Mutating a minibinder against the toxin RelE

The target is RelE, an addiction module toxin from bacteria of the candidate phyla; the sequence used here may be a single domain of it. The binder is a helical protein of 88 residues.

Target sequence: MMEFLYHDGIKNEIAATERRFRNIQQAISAFERLCEVQFNPMLPKQVIAPAKLHRVTQNDIWTMWKVELVVSNSGLRPNQYPRVWFAVKGSVLVFLCFSTHMDNYNTKECTDVALSRVTDFF

Starting binder: QDIFDEFVLIFETIIELNFDGDGDGDGDDDQFADVFLIPFDDLFEAAGLSAEDFLEFVEEQDDDDFPLLRRNRRRFRRLIREFIRRNQ

Folding the sequences together gives this model.
């Protein structure tokens, strides 16, 4: 069973988005169910296509990923779906950064933020 | 109805993270049923339902099986809603 942790920064980013759009937390919960299978340290199985799961960086200890979080029927269009940065070490997955196109974040800035935040956990 | 929404969200997440929005994608249909039902396991158990019974229910519908539902989200919504209703 995986443990899911959230950096305080991503909690604030999620909360800001939830003021405007519904079902964000529910979409994250659905994504966690896929992660439980995809990143299971005992018996991982592919339930997220490699083309959708972007490896940001890795070292001997953990791997950082980026994914486009699907929030169907939320009022978001597909080009507005948020992007989520997270890192996996063994049975621990930590969510690190959450950004939408409406937040004017670019990928490099969000990656730098996630890399700064991951040091609080690993 | 809350449990129905959870089934739909998991299904839509699987579709969007494996296929190109319309259910088109690079997936092995044989693997789809064996692997993509796993994220539902805890939800089926909590609801007192059987994934195997759901697969059987889907196959009883003409021209349907679980992998084909990747191309028809409205069909999945209808089938899971009816399955839940019949097993209450």
């Amino acid at each position: 069973m995986m443990e899911f942790l959230y950096h305080d920064g991503i909690k604030n980013e999620i909360a800001a988005t939830e003021r405007r759009f519904r079902n964000i937390q529910q979409a994250i919960s659905a994504f966690e169910r896929l992660c439980e299978v995809q990143f299971n340290p005992m018996l991982p199985k592919q339930v997220i296509a490699p083309a959708k799961l972007h490896r940001v960086t890795q070292n001997d200890i953990w791997t950082m990923w980026k994914v486009e979080l699907v929030v169907s029927n939320s009022g978001l269009r597909p080009n507005q779906y948020p992007r989520v940065w997270f890192a996996v070490k063994g049975s621990v997955l930590v969510f690190l950064c959450f950004s939408t196109h409406m937040d004017n974040y670019n990928t490099k800035e969000c990656t730098d933020v996630a890399l700064s935040r991951v040091t609080d956990f690993f | 109805q809350d449990i129905f929404d959870e089934f739909v969200l998991i299904f839509e997440t699987i579709i969007e993270l494996n296929f190109d929005g319309d259910g088109d994608g690079d997936g092995d249909d044989d693997q789809f049923a064996d692997v993509f039902l796993i994220p539902f396991d805890d939800l089926f158990e909590a609801a007192g339902l059987s994934a195997e019974d759901f697969l059987e229910f889907v196959e009883e519908q003409d021209d349907d099986d679980f992998p084909l539902l990747r191309r028809n989200r409205r069909r999945f919504r209808r089938l899971i809603r009816e399955f839940i209703r019949r097993n209450q």

The site on the target combines a helical face, carrying Gln26, Ala30, Phe31, Arg33, Leu34 and Val37, with a loop from Lys45 to Ala49 and a stretch around Val67 and Val70. The binder meets it with helices 1 and 2. Every structure and every effect on binding described here comes from computational prediction, not experiment. Each variant is made from, and compared with, the best design so far, called the working design. Residues belong to the binder unless assigned to the target.

1. Leu17 to Pro with Val35 to Ile seems to hurt predicted binding severely. Leu17, in helix 1, lies against target Phe31, Ile48 and Val67 and forms a main-chain hydrogen bond with target Ala49; Val35, in helix 2, meets target Lys45 and Val47. The variant cannot be placed reliably on the target. Proline, which lacks an amide hydrogen and distorts helices, is the likelier cause, though the mutations are not separated here.

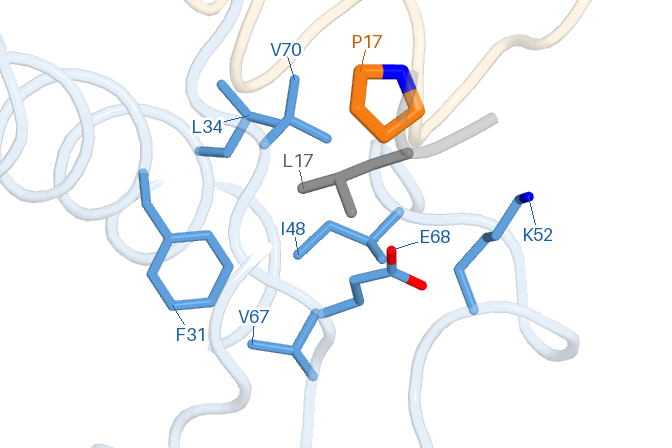
Leu17 to Pro, overlaid on the earlier pose, with the old side chain gray, the new one orange, and target residues including Phe31, Ile48 and Val67 blue. Dashes in these pictures mark polar contacts in a single prediction; a bond that most other predictions lack is treated as absent in the text.

2. Leu9 to Asp with Pro39 to Val is expected to raise affinity for the target. Leu9 rested on target Gln26, which Asp9 only grazes. Val39 keeps the proline's contacts with target Leu34 and Val47 but not Val37, while Leu17 gains target Val70 and Ile38 gains target Val47. Removing a proline may let helix 2 settle better, although either mutation could be responsible. Both enter the working design.

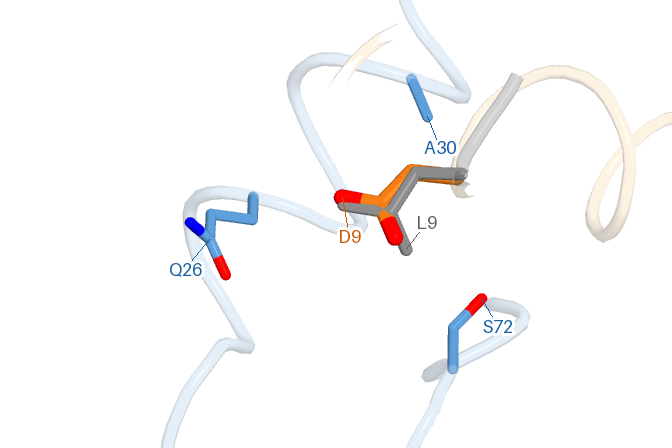
Leu9 to Asp beside target Gln26, Ala30 and Ser72.

3. The variant with Asn18 to Phe and Val35 to Phe is predicted to bind far worse. Asn18, in helix 1, hydrogen bonds to the backbone of target Val47 and Ala49, and Val35 touches that same Val47. With the phenylalanines, no dependable binding pose emerges. Their rings cannot supply such hydrogen bonds and may crowd the target loop.

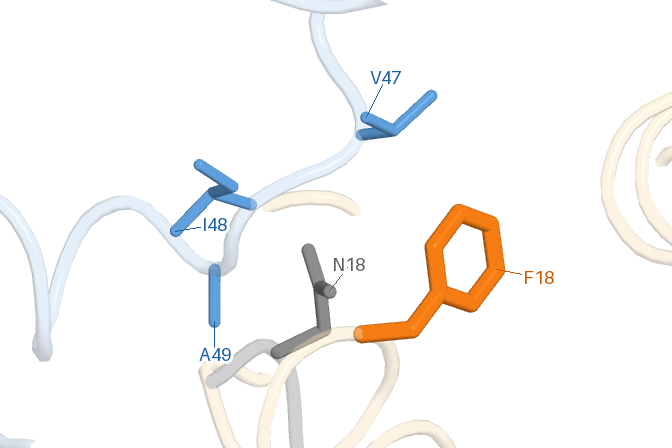
Asn18 to Phe with target Val47, Ile48 and Ala49.

4. Glu6 to Ile with Leu43 to Tyr appears to do great harm to modelled binding. Glu6, in helix 1, brushed target Arg33, whereas Ile6 has no lasting contact. In helix 2, Tyr43 leans on that arginine as leucine did, and Ile38 loses target Val47. Removing a negative charge near the arginine may matter, but these small changes hardly explain so large a drop.

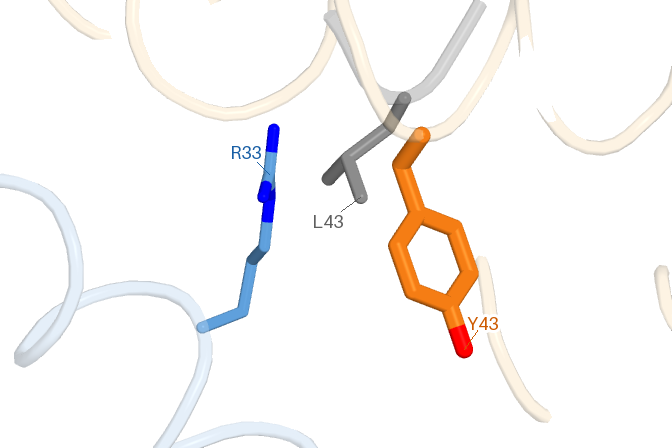
Leu43 to Tyr beside target Arg33.

5. Leu17 to Tyr with Asn18 to Asp is expected to lower affinity sharply. Tyr17 keeps the main-chain bond to target Ala49 and adds a bond to the backbone of target Val70, but trades target Val67 for Leu34 and Lys52. Asp18, lacking asparagine's amide donor, loses the bonds to the target loop. The binder shifts, and new hydrogen bonds to target Ser72 and Asn73 apparently fail to compensate.

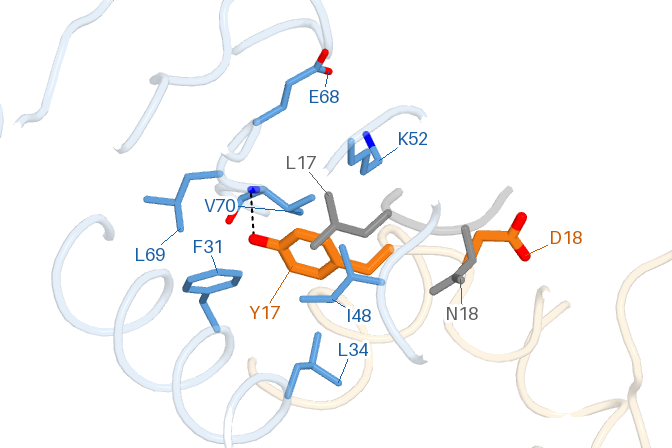
Leu17 to Tyr and Asn18 to Asp, with target residues including Phe31, Leu34, Ile48 and Val70.

6. The variant combining Glu12 to Arg, Glu16 to Ile, Ile38 to Val and Leu43 to Lys is computed to bind worse. Arg12 settles against target Ser72, but position 16 loses target Tyr81, position 38 loses target Val47, and Leu17 loses target Val70. Lys43 stays against target Arg33, bringing like charges together. Reduced packing and added positive charge are both plausible causes.

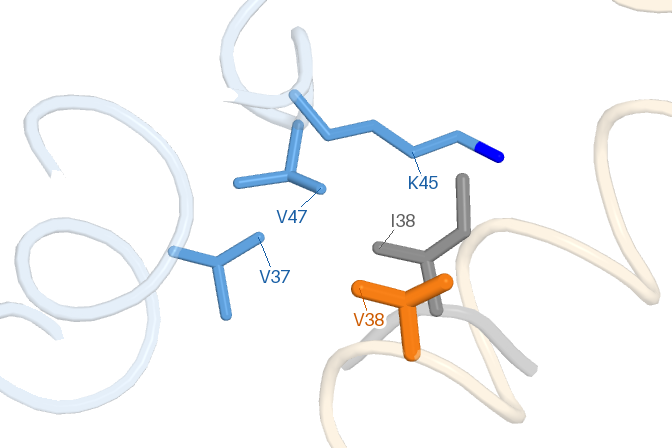
Ile38 to Val with target Val37, Lys45 and Val47.

7. Glu12 to Asp with Val35 to Ile seems to help predicted binding. Glu12 barely reached target Val70 and Ser72, whereas the shorter Asp12 hydrogen bonds to that serine. Ile35 keeps the contact with target Val47. Elsewhere, Glu6 forms a salt bridge with target Arg33 and Leu17 reaches target Lys52, though Ile38 leaves target Val47. The new polar contacts may explain the gain, and both mutations are carried forward. Ile35's presence here also points to proline as the problem in variant 1.

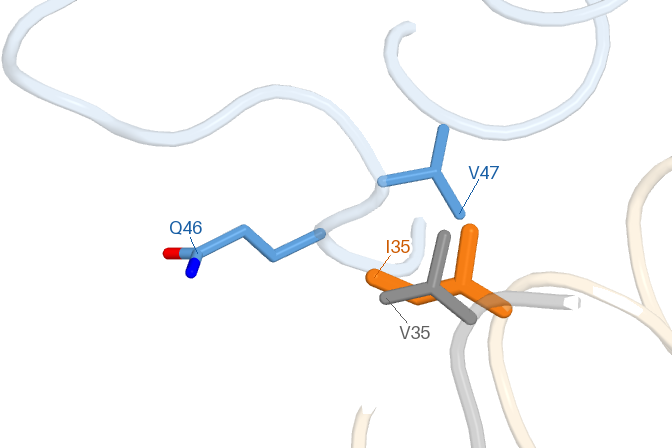
Val35 to Ile beside target Gln46 and Val47.

8. Ile10 to Val with Asp22 to Glu is expected to leave affinity about intact. Valine, though smaller, still covers target Ala30 and Arg33 from helix 1, and loop position 22 has no persistent target contact with either acid. Isoleucine's extra carbon appears dispensable. The working design is unchanged.

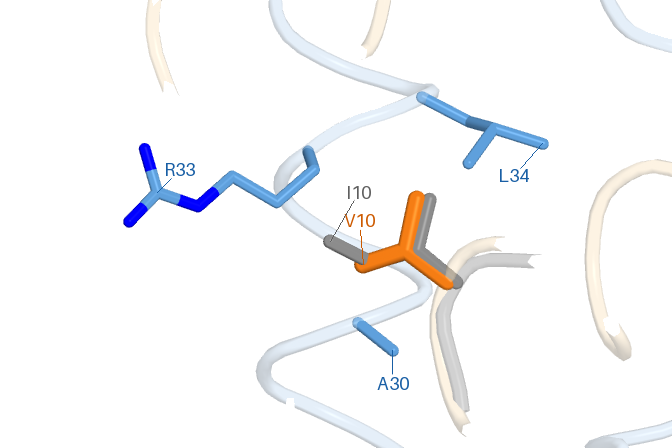
Ile10 to Val with target Ala30, Arg33 and Leu34.

9. The variant with Ile10 to Gln and Thr13 to Ile is predicted to bind worse. Gln10 retains target Ala30 and Arg33 and adds hydrogen bonds to them. Thr13 touched target Leu34, and Ile13 also reaches target Ala30, Phe31 and Val70. However, Ile14, Glu16 and Leu17 lose target Leu34, Tyr81 and Val67, respectively. The new side chains may gain their contacts at their neighbours' expense.

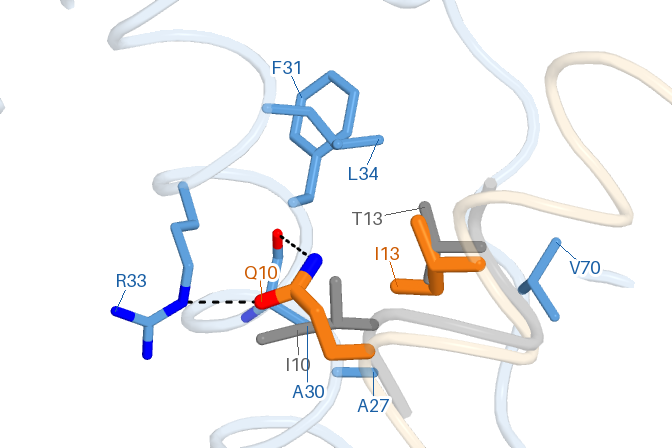
Thr13 to Ile and Ile10 to Gln, with target residues including Ala30, Phe31, Arg33 and Leu34.

10. Together, Ile10 to Tyr, Glu16 to Asp, Leu17 to Met and Asn18 to Glu seem to hurt computed binding. Tyr10 trades target Arg33 for Gln26, and Asp16 trades target Tyr81 for a bond to target Ser72. Met17 leaves target Ile48 and Val67 for Leu34 and Leu69, while Glu18 loses the bonds to the target loop. The binder moves and Glu6's salt bridge breaks, suggesting that positions 17 and 18 help hold helix 1 in register.

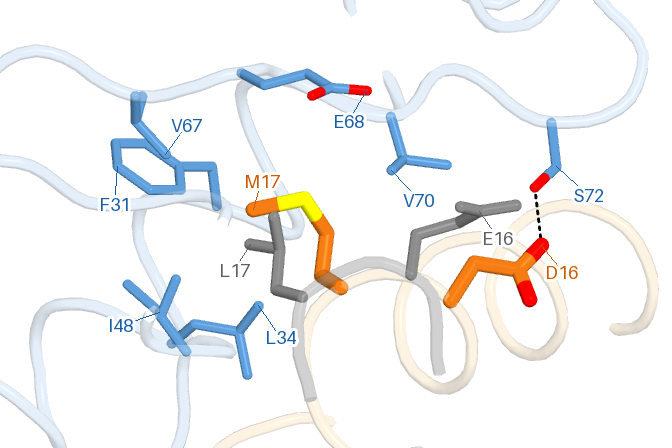
Leu17 to Met and Glu16 to Asp, with target residues including Phe31, Ile48, Val70 and Ser72.

11. The combination of Asp9 to Ala, Ile10 to Val, Glu16 to Val and Leu55 to Lys is expected to raise affinity. Asp9 by now hydrogen bonds to target Gln26 and Ser72; Ala9 simply rests on the glutamine. Val10 keeps target Ala30 but leaves target Arg33, which Val39 picks up. Val16 meets target Val70 and Tyr81 as glutamate did, and a nonpolar side chain may suit them better. Lys55, in helix 3, stays off the interface, while binder Arg73 gains a hydrogen bond to target Asn73. No single mutation can be credited, and all four are carried forward.

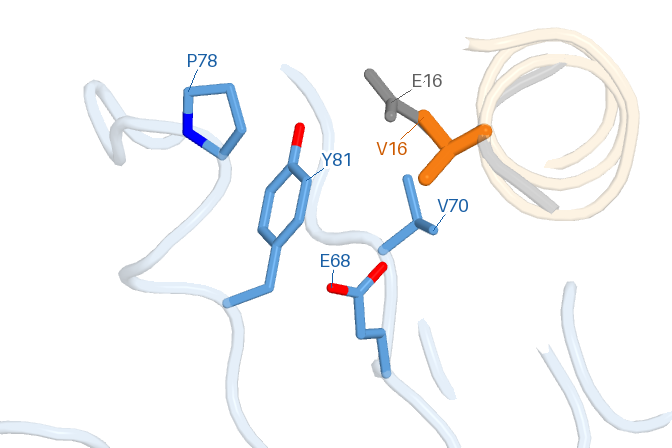
Glu16 to Val with target Glu68, Val70, Pro78 and Tyr81.

12. The variant carrying Glu6 to Tyr, Asp12 to Asn, Leu43 to Trp and Arg77 to Tyr is modelled as binding far worse. Tyr6 lies on target Ser29 instead of pairing with target Arg33, and positions 43 and 39 also stop packing against that arginine. Asn12 preserves the bond to target Ser72, but in helix 5 both position 77 and Arg73 lose touch with target Asn73. Disruption around target Arg33 is a plausible cause, despite new contacts to it from Asp42 and the Val39 backbone.

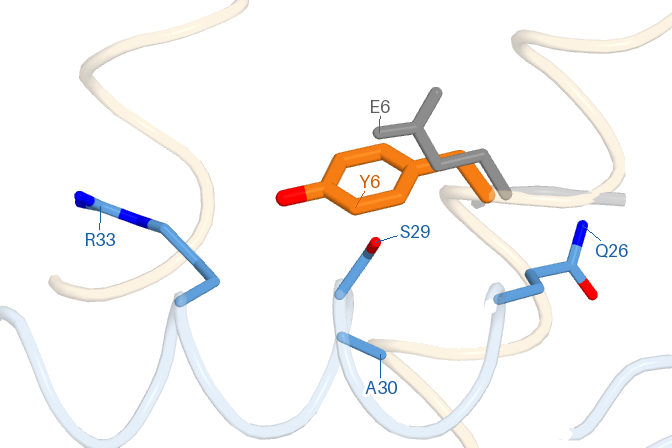
Glu6 to Tyr with target Gln26, Ser29, Ala30 and Arg33.

13. Ile38 to Ala with Ala46 to Ser seems not to matter for predicted binding. Ile38 sat against target Val37, which alanine scarcely reaches, and position 46, also in helix 2, has no stable target contact either way. Thr13 gains target Val70. A large side chain at position 38 appears unnecessary, but neither mutation is kept.

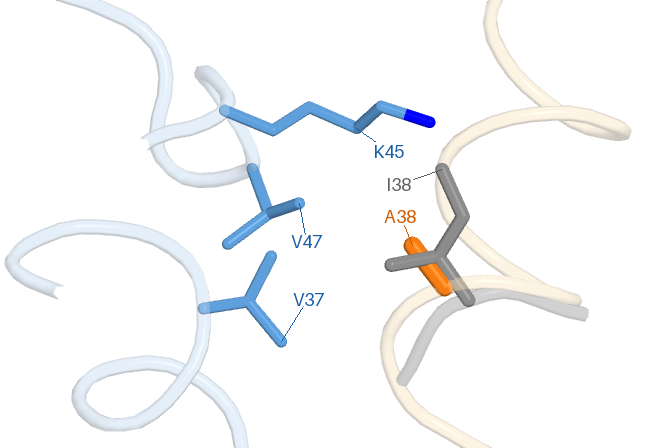
Ile38 to Ala with target Val37, Lys45 and Val47.

14. The set of Asp5 to Ser, Leu17 to Gln, Asp20 to Ser and Ile35 to Ser is expected to lower affinity. Ser5 gains a hydrogen bond to target Gln26. Gln17 bonds to the backbone of target Glu68 but leaves target Phe31, Val67 and Val70. Loop position 20 loses its salt bridge with target Lys52, and Ser35 only skims target Val47. The added hydrogen bonds probably cannot repay the lost nonpolar packing and charge pairing.

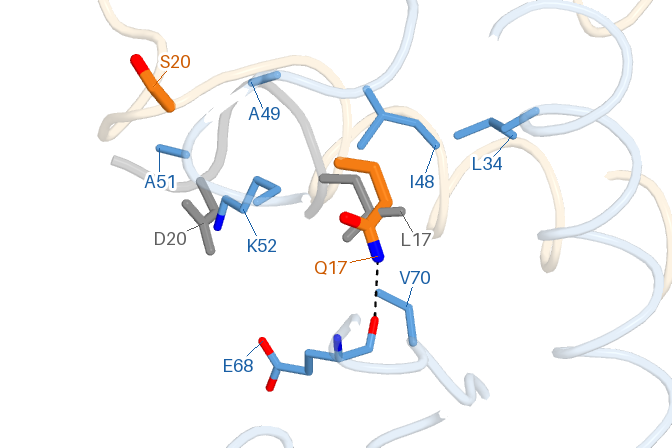
Leu17 to Gln and Asp20 to Ser, with target residues including Ile48, Ala49, Lys52 and Glu68.

15. The variant with Glu6 to Leu, Val10 to Leu, Asp12 to Thr and Asn18 to Ser is predicted to bind worse. Leu6 rests on target Ser29 and gives up the salt bridge to target Arg33, although Leu10 reaches that arginine. Thr12 touches target Val70 and Ser72 without the hydrogen bond. Ser18 bonds to the backbone of target Val47 but no longer to target Ala49, and Leu17 loses target Ile48. Several polar anchors go at once, so the cost may be shared.

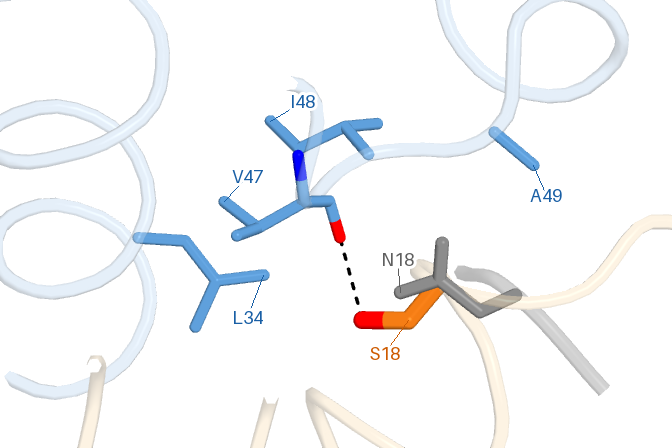
Asn18 to Ser with target Leu34, Val47, Ile48 and Ala49.

16. Ile38 to Ala with Leu68 to Ser appears to make little difference to modelled binding. This time Ala38 exchanges target Val37 for target Lys45, and Thr13 again gains target Val70. Position 68, in helix 4, makes no sustained contact before or after. The result agrees with variant 13, and the working design stands.

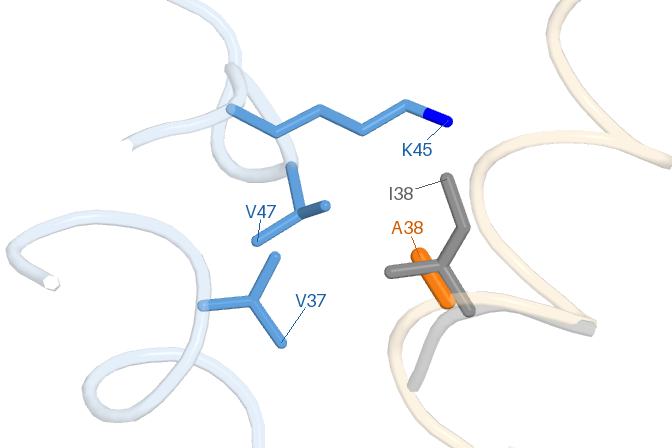
Ile38 to Ala beside target Val37, Lys45 and Val47.

17. Asp41 to Ser with Leu68 to Ser is expected to leave affinity much as it is. Neither position 41, in helix 2, nor position 68 engages the target steadily with either side chain, which probably explains their tolerance. Neither mutation is adopted.

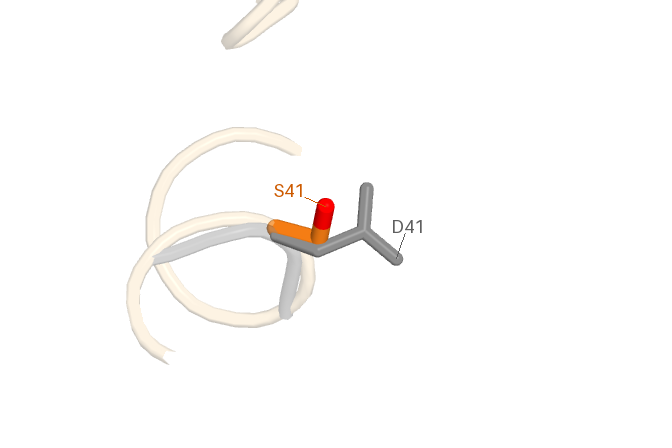
Asp41 to Ser, with no target residue near enough to be drawn.

18. The variant with Asp5 to Ala and Asp42 to Pro is computed to bind about equally. Position 5, in helix 1, only grazes target Gln26 in either form, and Pro42, in helix 2, gives up a marginal contact with target Arg33. Val10 gains that arginine, while binder Arg73 loses its bond to target Asn73, suggesting that this bond is not essential. The working design is retained.

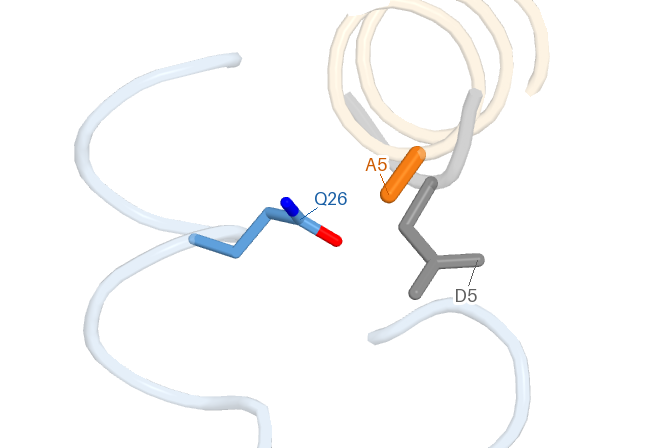
Asp5 to Ala beside target Gln26.

The best design overall is variant 11, which builds on variants 2 and 7. It differs from the start by Leu9 to Ala, Ile10 to Val, Glu12 to Asp, Glu16 to Val, Val35 to Ile, Pro39 to Val and Leu55 to Lys. It is predicted to bind far better than the starting binder, and its interface is modelled with confidence.

Final binder: QDIFDEFVAVFDTIIVLNFDGDGDGDGDDDQFADIFLIVFDDLFEAAGLSAEDFKEFVEEQDDDDFPLLRRNRRRFRRLIREFIRRNQ

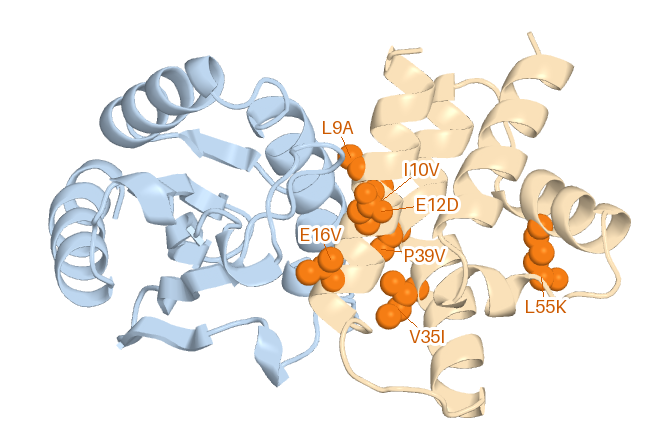
The whole final complex, with the target pale blue, the binder pale orange, and side chains that differ from the start as orange spheres.

Because every variant changes several residues, the lessons for single positions are inferences. The predictions favor an interface centred on Leu17 and Asn18. Leucine fits among target Phe31, Ile48, Val67 and Val70 while its main chain bonds to target Ala49, and the asparagine amide bonds to the backbone of target Val47 and Ala49. Around them, the predictions favor modest, largely nonpolar side chains: Ala9 and Val10 on target Gln26 and Ala30, Thr13 and Ile14 on target Leu34, Val16 on target Val70 and Tyr81, Ile35 and Val39 on target Val47, and Leu43 on target Arg33. Acids suit the rim, where Glu6 pairs with target Arg33, Asp12 with target Ser72 and Asp20 with target Lys52.

Positions 5, 22, 38, 41, 42, 46 and 68 tolerate the substitutions tried. The predictions disfavor every variant that replaces Leu17, Asn18, Glu6 or Leu43, including all those that bring new aromatic rings to the interface. They also disfavor variants that gain hydrogen bonds while loosening the nonpolar packing of helix 1 against the target.